Side-chain swaps in a minibinder against a 16S rRNA methyltransferase

The target was 16S rRNA (cytosine(1402)-N(4))-methyltransferase, an enzyme that methylates bacterial ribosomal RNA. Its site combined an exposed strand, a loop and neighbouring helices rich in lysine. All structures and binding effects described here were computed, not measured.

Target sequence, possibly a single domain: MKSFTKEALSTLKKSGTVTPSSKYLIRKITEDLSIEKNQVIIEFGPGNGCITENILHKMHGSTRLISFELNQTFLSYCKNKFQQYPNFSIHNQSAVYFDQVLKELSVPKVDYIISSLPLSIISKTELNILFNKIPNYLKNEGAFIQYQYSLGKYNFLKKVFNSVEIGFTFRNIPPAFIYKCS

Starting minibinder, 67 residues: NSEADAMALVRLFFPLFPLFVRLVASLDDDPDNSPANSDFDFSYEVDYDPDTGEYTIIFYIKTTRKQ

Modelled complex:
């Protein structure tokens, strides 16, 4: 059966066919993170690793990136492509269970959660489970960041987070959107 | 493709952002339960790519719940 991450991965494959606007927004995501030493970053749905690679290039040796990918092809690709980074790990787990993985790793809170998941097609039940957890695992100055090609779930995110910022540009049709929630 | 062209686009779109926010909320599958006293902040960023010679405008709409 198709997982909720497979459709997000299809969108990321299309984004991986690079346009100037897509390259700029991907770079902007990583610049806006203010990546520093000893931080922990979670990534949901890395796909072909476009955003992943940008994060890894900006990370310090003591920064940690923990990714979640259900697609076996993308999982294997990212494991092989980024094997030189000892502070990167990728887990074959649904994002819904990210907290179980954090417990196993003794990580009580994270600085950033970056998601390319297709929030519009995830069931309401799974979406509520996931987002009831996310704010509890973000540090006070942390943020949840969603990269997507639609405006869906804006009202939902406003219920979950105190602040929601939409960043976009008109160079794409449709534009890519970056939701920064805190 | 000039800075002047980019600023003209900013001037065109900036007054429309409140309507854009309402459009985004109305097209959403979920109901808009935002408090009436939510703060909205509108901003933009203009960036120049020396490799392509092009300007990119990024628009920002920030919603913050007020107490």
């Amino acid at each position: 059966m198709k997982s909720f991450t497979k459709e997000a991965l299809s969108t990321l494959k299309k984004s991986g066919t690079v346009t100037p606007s897509s390259k700029y927004l991907i770079r902007k995501i990583t610049e806006d993170l203010s990546i520093e030493k000893n931080q922990v970053i979670i990534e949901f749905g890395p796909g072909n690793g476009c955003i992943t690679e940008n994060i890894l290039h900006k990370m310090h040796g003591s920064t940690r990136l923990i990714s979640f990918e259900l697609n076996q092809t993308f999982l294997s690709y990212c494991k092989n492509k980024f094997q030189q980074y000892p502070n990167f790990s990728i887990h074959n787990q649904s994002a819904v269970y990210f907290d179980q993985v954090l417990k196993e790793l003794s990580v009580p809170k994270v600085d950033y959660i970056i998601s390319s998941l297709p929030l519009s097609i995830i069931s309401k039940t799974e979406l509520n489970i996931l987002f009831n957890k996310i704010p509890n695992y973000l540090k006070n100055e942390g943020a949840f960041i969603q990269y997507q090609y639609s405006l869906g779930k804006y009202n939902f995110l406003k219920k979950v987070f105190n602040s929601v910022e939409i960043g976009f540009t008109f160079r794409n049709i449709p534009p890519a959107f970056i939701y920064k929630c805190s | 493709n000039s800075e002047a062209d980019a600023m003209a686009l900013v001037r065109l779109f900036f007054p429309l952002f409140p309507l854009f926010v309402r459009l985004v909320a109305s097209l959403d599958d979920d109901p808009d339960n935002s408090p009436a006293n939510s703060d909205f902040d509108f901003s933009y960023e203009v960036d120049y790519d020396p490799d392509t010679g092009e300007y990119t405008i990024i628009f920002y709409i920030k919603t913050t719940r007020k107490q």

The binder's second strand paired with the target strand around V164, I166 and F168. Its first helix lay against target L151 and Y154, and an acidic loop ran past target N155 and K158. Each mutant was made from, and compared with, the best design so far, called the incumbent. Swaps always refer to binder residues.

With S38->Y, in the first strand, computed binding went up. Serine had made no lasting contact, whereas tyrosine rested against target K158, plausibly because a ring can cover the hydrocarbon stem of a lysine. Binder D30 also gained a salt bridge to target K159, while the first helix lost some contacts. This mutant became the incumbent.

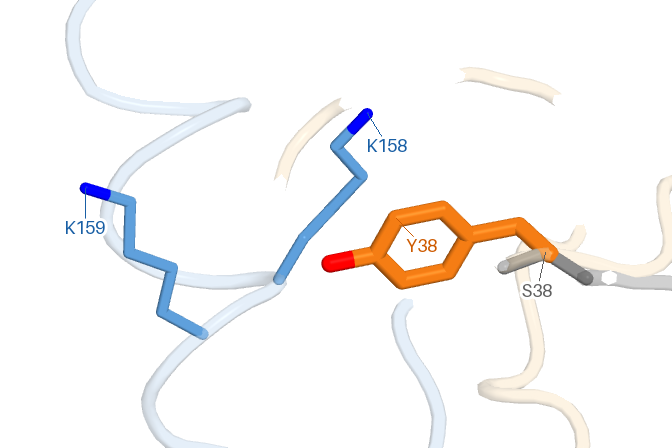
S38->Y with target K158 and K159, showing the old side chain in gray, the new one in orange and target residues in blue. Throughout, dashed lines are the polar contacts of just the one model drawn; the description keeps to bonds found in a majority of the models.

Y55->W, in the second strand, left the prediction about the same. Tyrosine had formed a hydrogen bond to target R171 through its backbone, and tryptophan made no consistent contact. Neither ring seemed to contribute much to the interface, and the incumbent stayed.

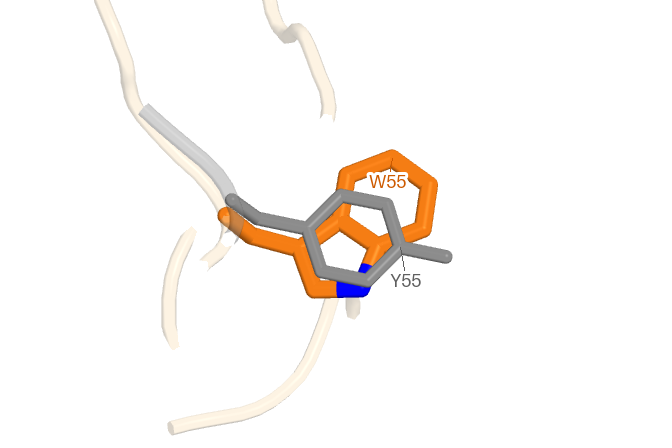
Y55->W, with no target residue near enough to be drawn.

I61->A, further along that strand, came out ahead in the prediction. Alanine gave up isoleucine's packing against target F168 but kept the backbone hydrogen bond with target I166. Meanwhile binder V21 met target Y154, and the backbone of binder V24 bonded to target N155. A smaller side chain may have let the helix settle against the target. The swap was carried forward with Y38.

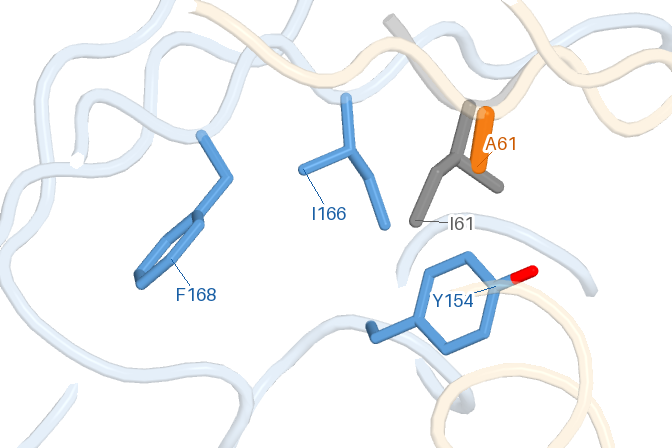
I61->A with target Y154, I166 and F168.

A61->L made the design far less likely to bind, by the model. The backbone bond to target I166 survived, but the helix contacts rearranged: binder F17 and V21 lost target F168 and Y154, which binder F20 and V24 took up. Leucine added no contact of its own, suggesting that bulk here disturbed the surrounding fit.

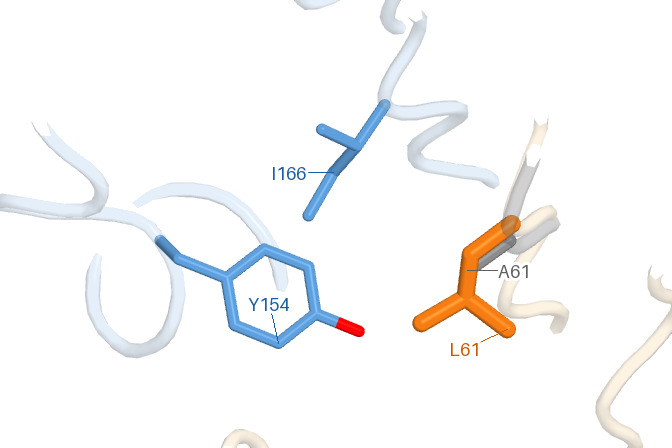
A61->L with target Y154 and I166.

The predicted effect of D49->Q, in the first strand, was negative. Aspartate had lain against target Y24, while glutamine found no stable partner. New contacts from binder G53 and Y55 to target N172 apparently did not compensate. A short acid may have been better suited to this basic target helix.

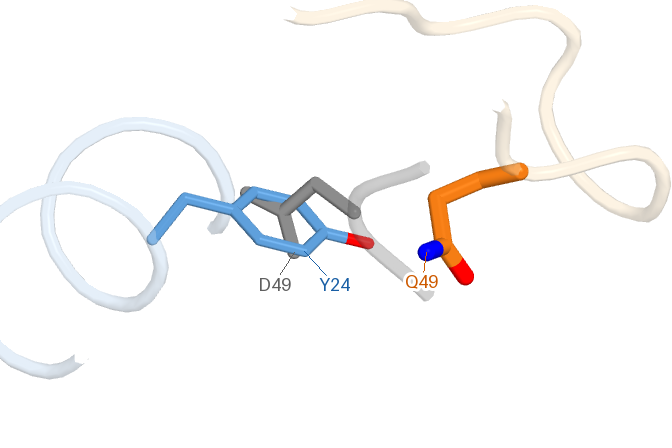
D49->Q with target Y24, the old binder overlaid on the new pose.

Computed binding went down with F40->V, also in the first strand. Phenylalanine had only grazed target Y154, and valine made no persistent contact, so the direct loss explained little. Binder D28 and D30 also lost contacts with target K159, hinting that the ring helped position the loop.

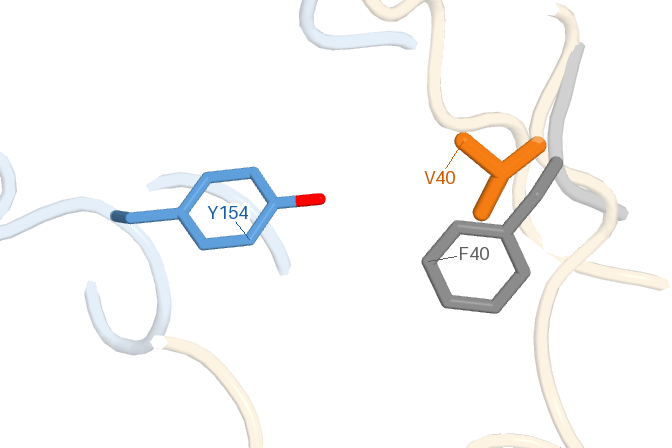
F40->V with target Y154.

R65->G, near the end of the second strand, came out far behind in the prediction. Arginine had hydrogen-bonded to the backbone of target K158 and paired its own backbone with target N162. The mutant could not be placed reliably on the target, so its contacts were unknown. Glycine's flexibility may have frayed the strand end.

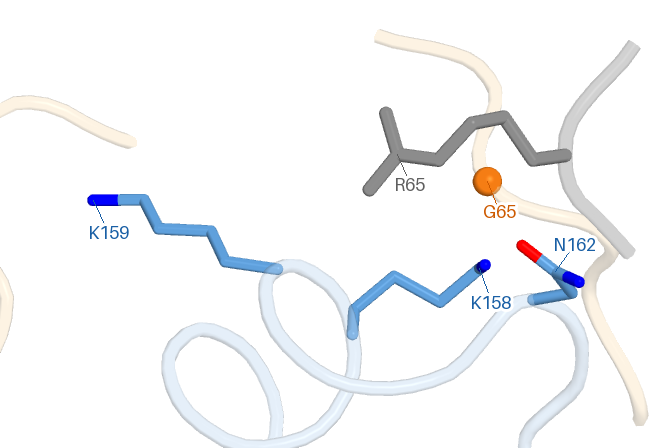
R65->G with target K158, K159 and N162.

For the loop swap D28->Y, the predicted effect was roughly neutral. Aspartate had touched target N155 and formed a salt bridge with target K159, whereas tyrosine merely brushed N155. Elsewhere, binder I58 regained contact with target Y24. The charge at position 28 seemed dispensable, but the incumbent was retained.

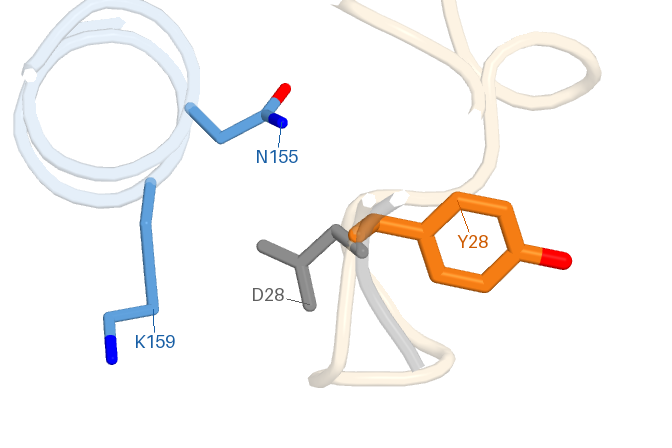
D28->Y with target N155 and K159.

By the model, the N33->D mutant was less likely to bind. This loop asparagine had hydrogen-bonded to the backbone of target N155 and lain against target K158 and K159. Aspartate formed a salt bridge with K158 but lost the hydrogen bond, and binder Y38 lost its bond to the K158 backbone. An amide can donate a hydrogen bond where a carboxylate cannot, which may have mattered more than charge.

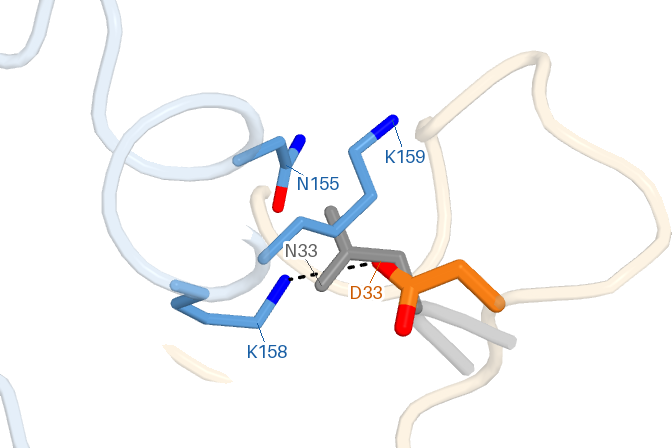
N33->D with target N155, K158 and K159.

D30->N, in the same loop, sent computed binding down. Aspartate had packed against target K159 and formed a salt bridge with it, and neutral asparagine kept neither contact. Binder D28 lost its bridge to that lysine too, so the charge at position 30 probably helped anchor the loop.

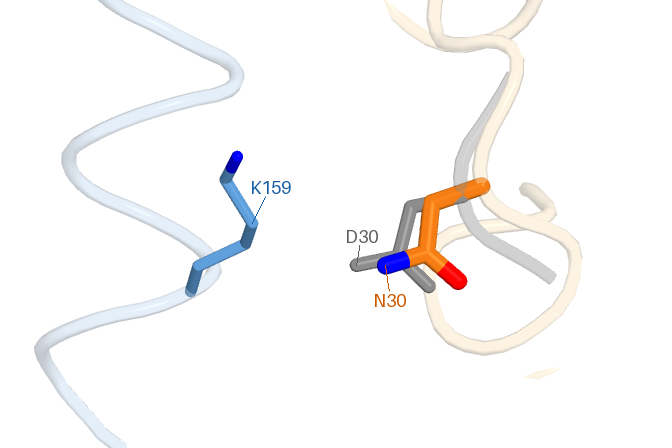
D30->N with target K159.

A61->E had a strongly negative predicted effect. Glutamate kept the backbone pairing with target I166 and added a hydrogen bond to target Y154, while binder N33 lost its packing against target K158. The contacts alone did not explain so large a drop. Placing bulk and charge in a tight, largely hydrophobic space was a plausible cause.

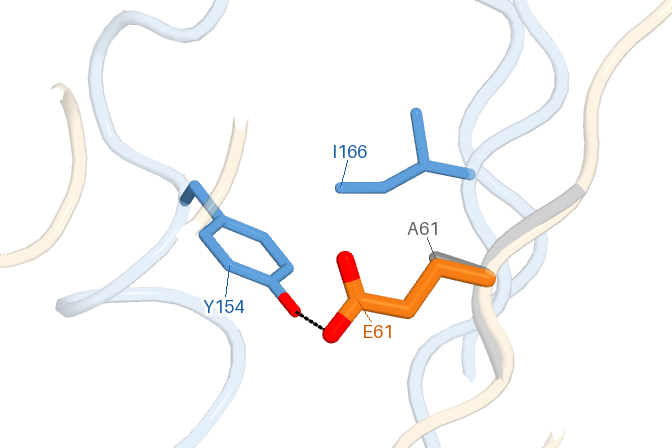
A61->E with target Y154 and I166.

D51->N, in the loop between the strands, fell behind in the prediction. Aspartate had made only glancing contact with target K23, and asparagine had no regular partner. This explained little, although removing an acid could have weakened longer-range attraction to the basic target helix.

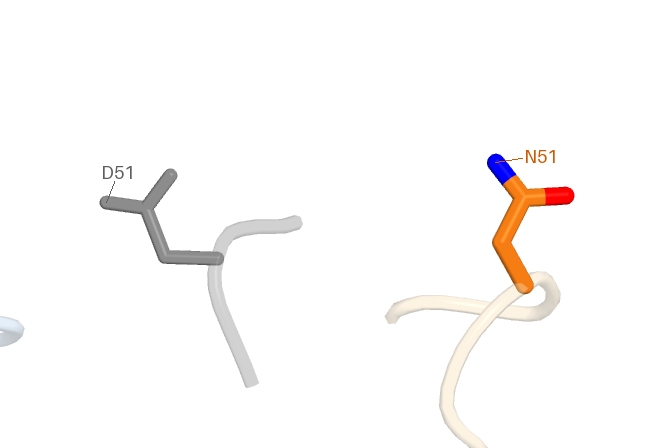
D51->N, the old binder overlaid on the new pose, with no target residue near enough to be drawn.

D28->S made the design more likely to bind, by the model. Serine stayed against target N155 without the salt bridge to target K159, and binder I57 gained packing against target R171. Considered alongside tyrosine, this suggested that the position suited a small, uncharged group that preserved the N155 contact. The mutant became the incumbent.

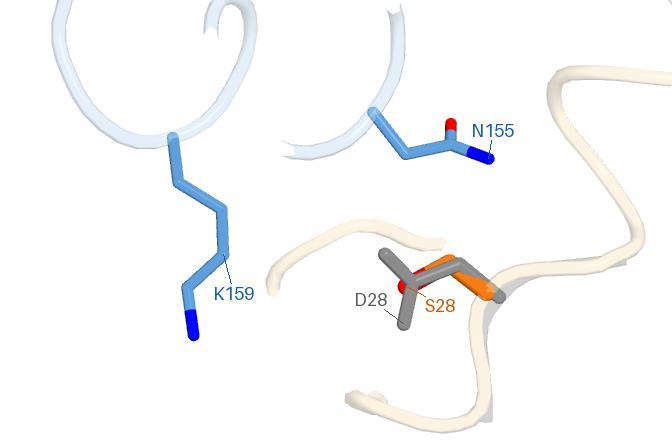
D28->S with target N155 and K159.

With A25->L, in the first helix, computed binding went down sharply. Alanine had sat just within reach of target Y154, N155 and K158. Leucine packed against Y154, but binder V21 lost that contact, and binder V24 and S28 lost theirs with N155. The larger side chain probably wedged its neighbours away.

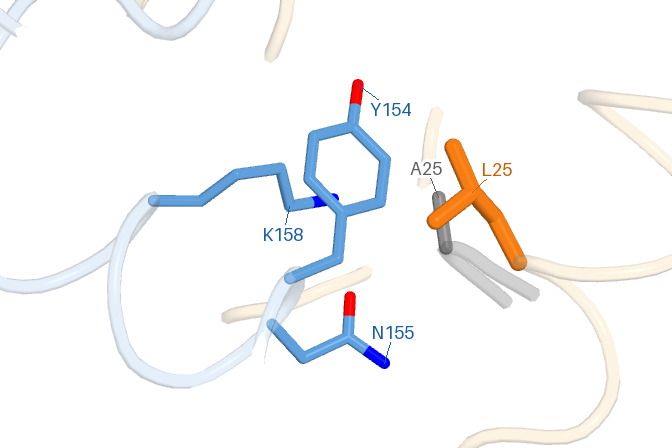
A25->L with target Y154, N155 and K158.

For I58->Q, in the second strand, the predicted effect was negative. Isoleucine had covered target K28, G167 and T169. Glutamine kept only K28 of these and hydrogen-bonded to target Y24, while binder D47 lost its bond to that tyrosine and binder D49 lost its packing there. The amide seemed to compete with existing contacts while sacrificing nonpolar ones.

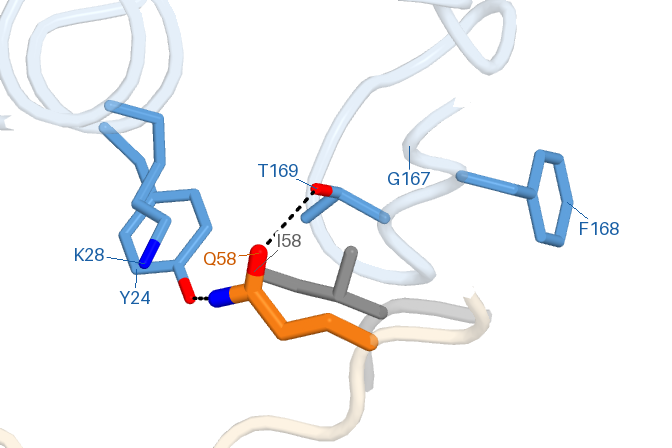
I58->Q with target Y24, K28, G167, F168 and T169.

The best design overall carried D28->S/S38->Y/I61->A. It came out far ahead of the start in the prediction, with a confidently modelled interface.

Final sequence: NSEADAMALVRLFFPLFPLFVRLVASLSDDPDNSPANYDFDFSYEVDYDPDTGEYTIIFYAKTTRKQ

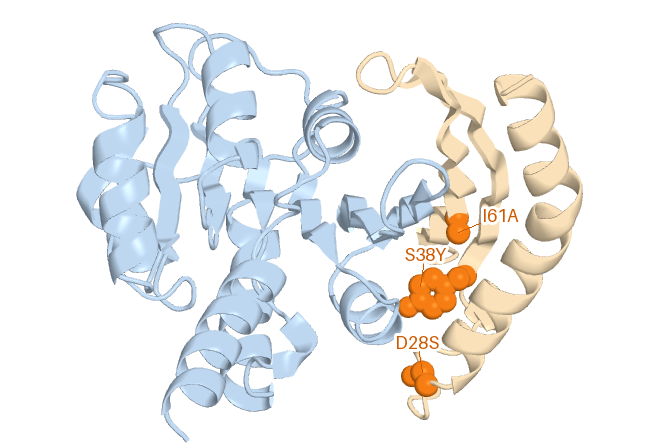
The final complex, with the target in pale blue, the binder in pale orange and side chains that differ from the start as orange spheres.

The predictions favored a binder that extended the target's sheet, pairing the backbones of binder I57, F59, A61, T63 and R65 with target F170, F168, I166, V164 and N162. Along that strand they preferred hydrophobic isoleucine at 58 and arginine over glycine at 65. Binder F17, F20, V21 and V24 covered the patch of target L151, Y154 and F168, with small alanines preferred nearby at binder positions 25 and 61.

Around target N155, K158 and K159, the model favored a binder with serine at 28, an acid at 30, an amide at 33 and aromatic rings at 38 and 40. It also preferred acids at 49 and 51, which formed salt bridges with target R27 in the final complex. The changes to avoid, by these predictions, were bulk at 25 or 61, glycine at 65, loss of the acids at 30, 49 or 51, and new polar contacts made at the expense of existing ones.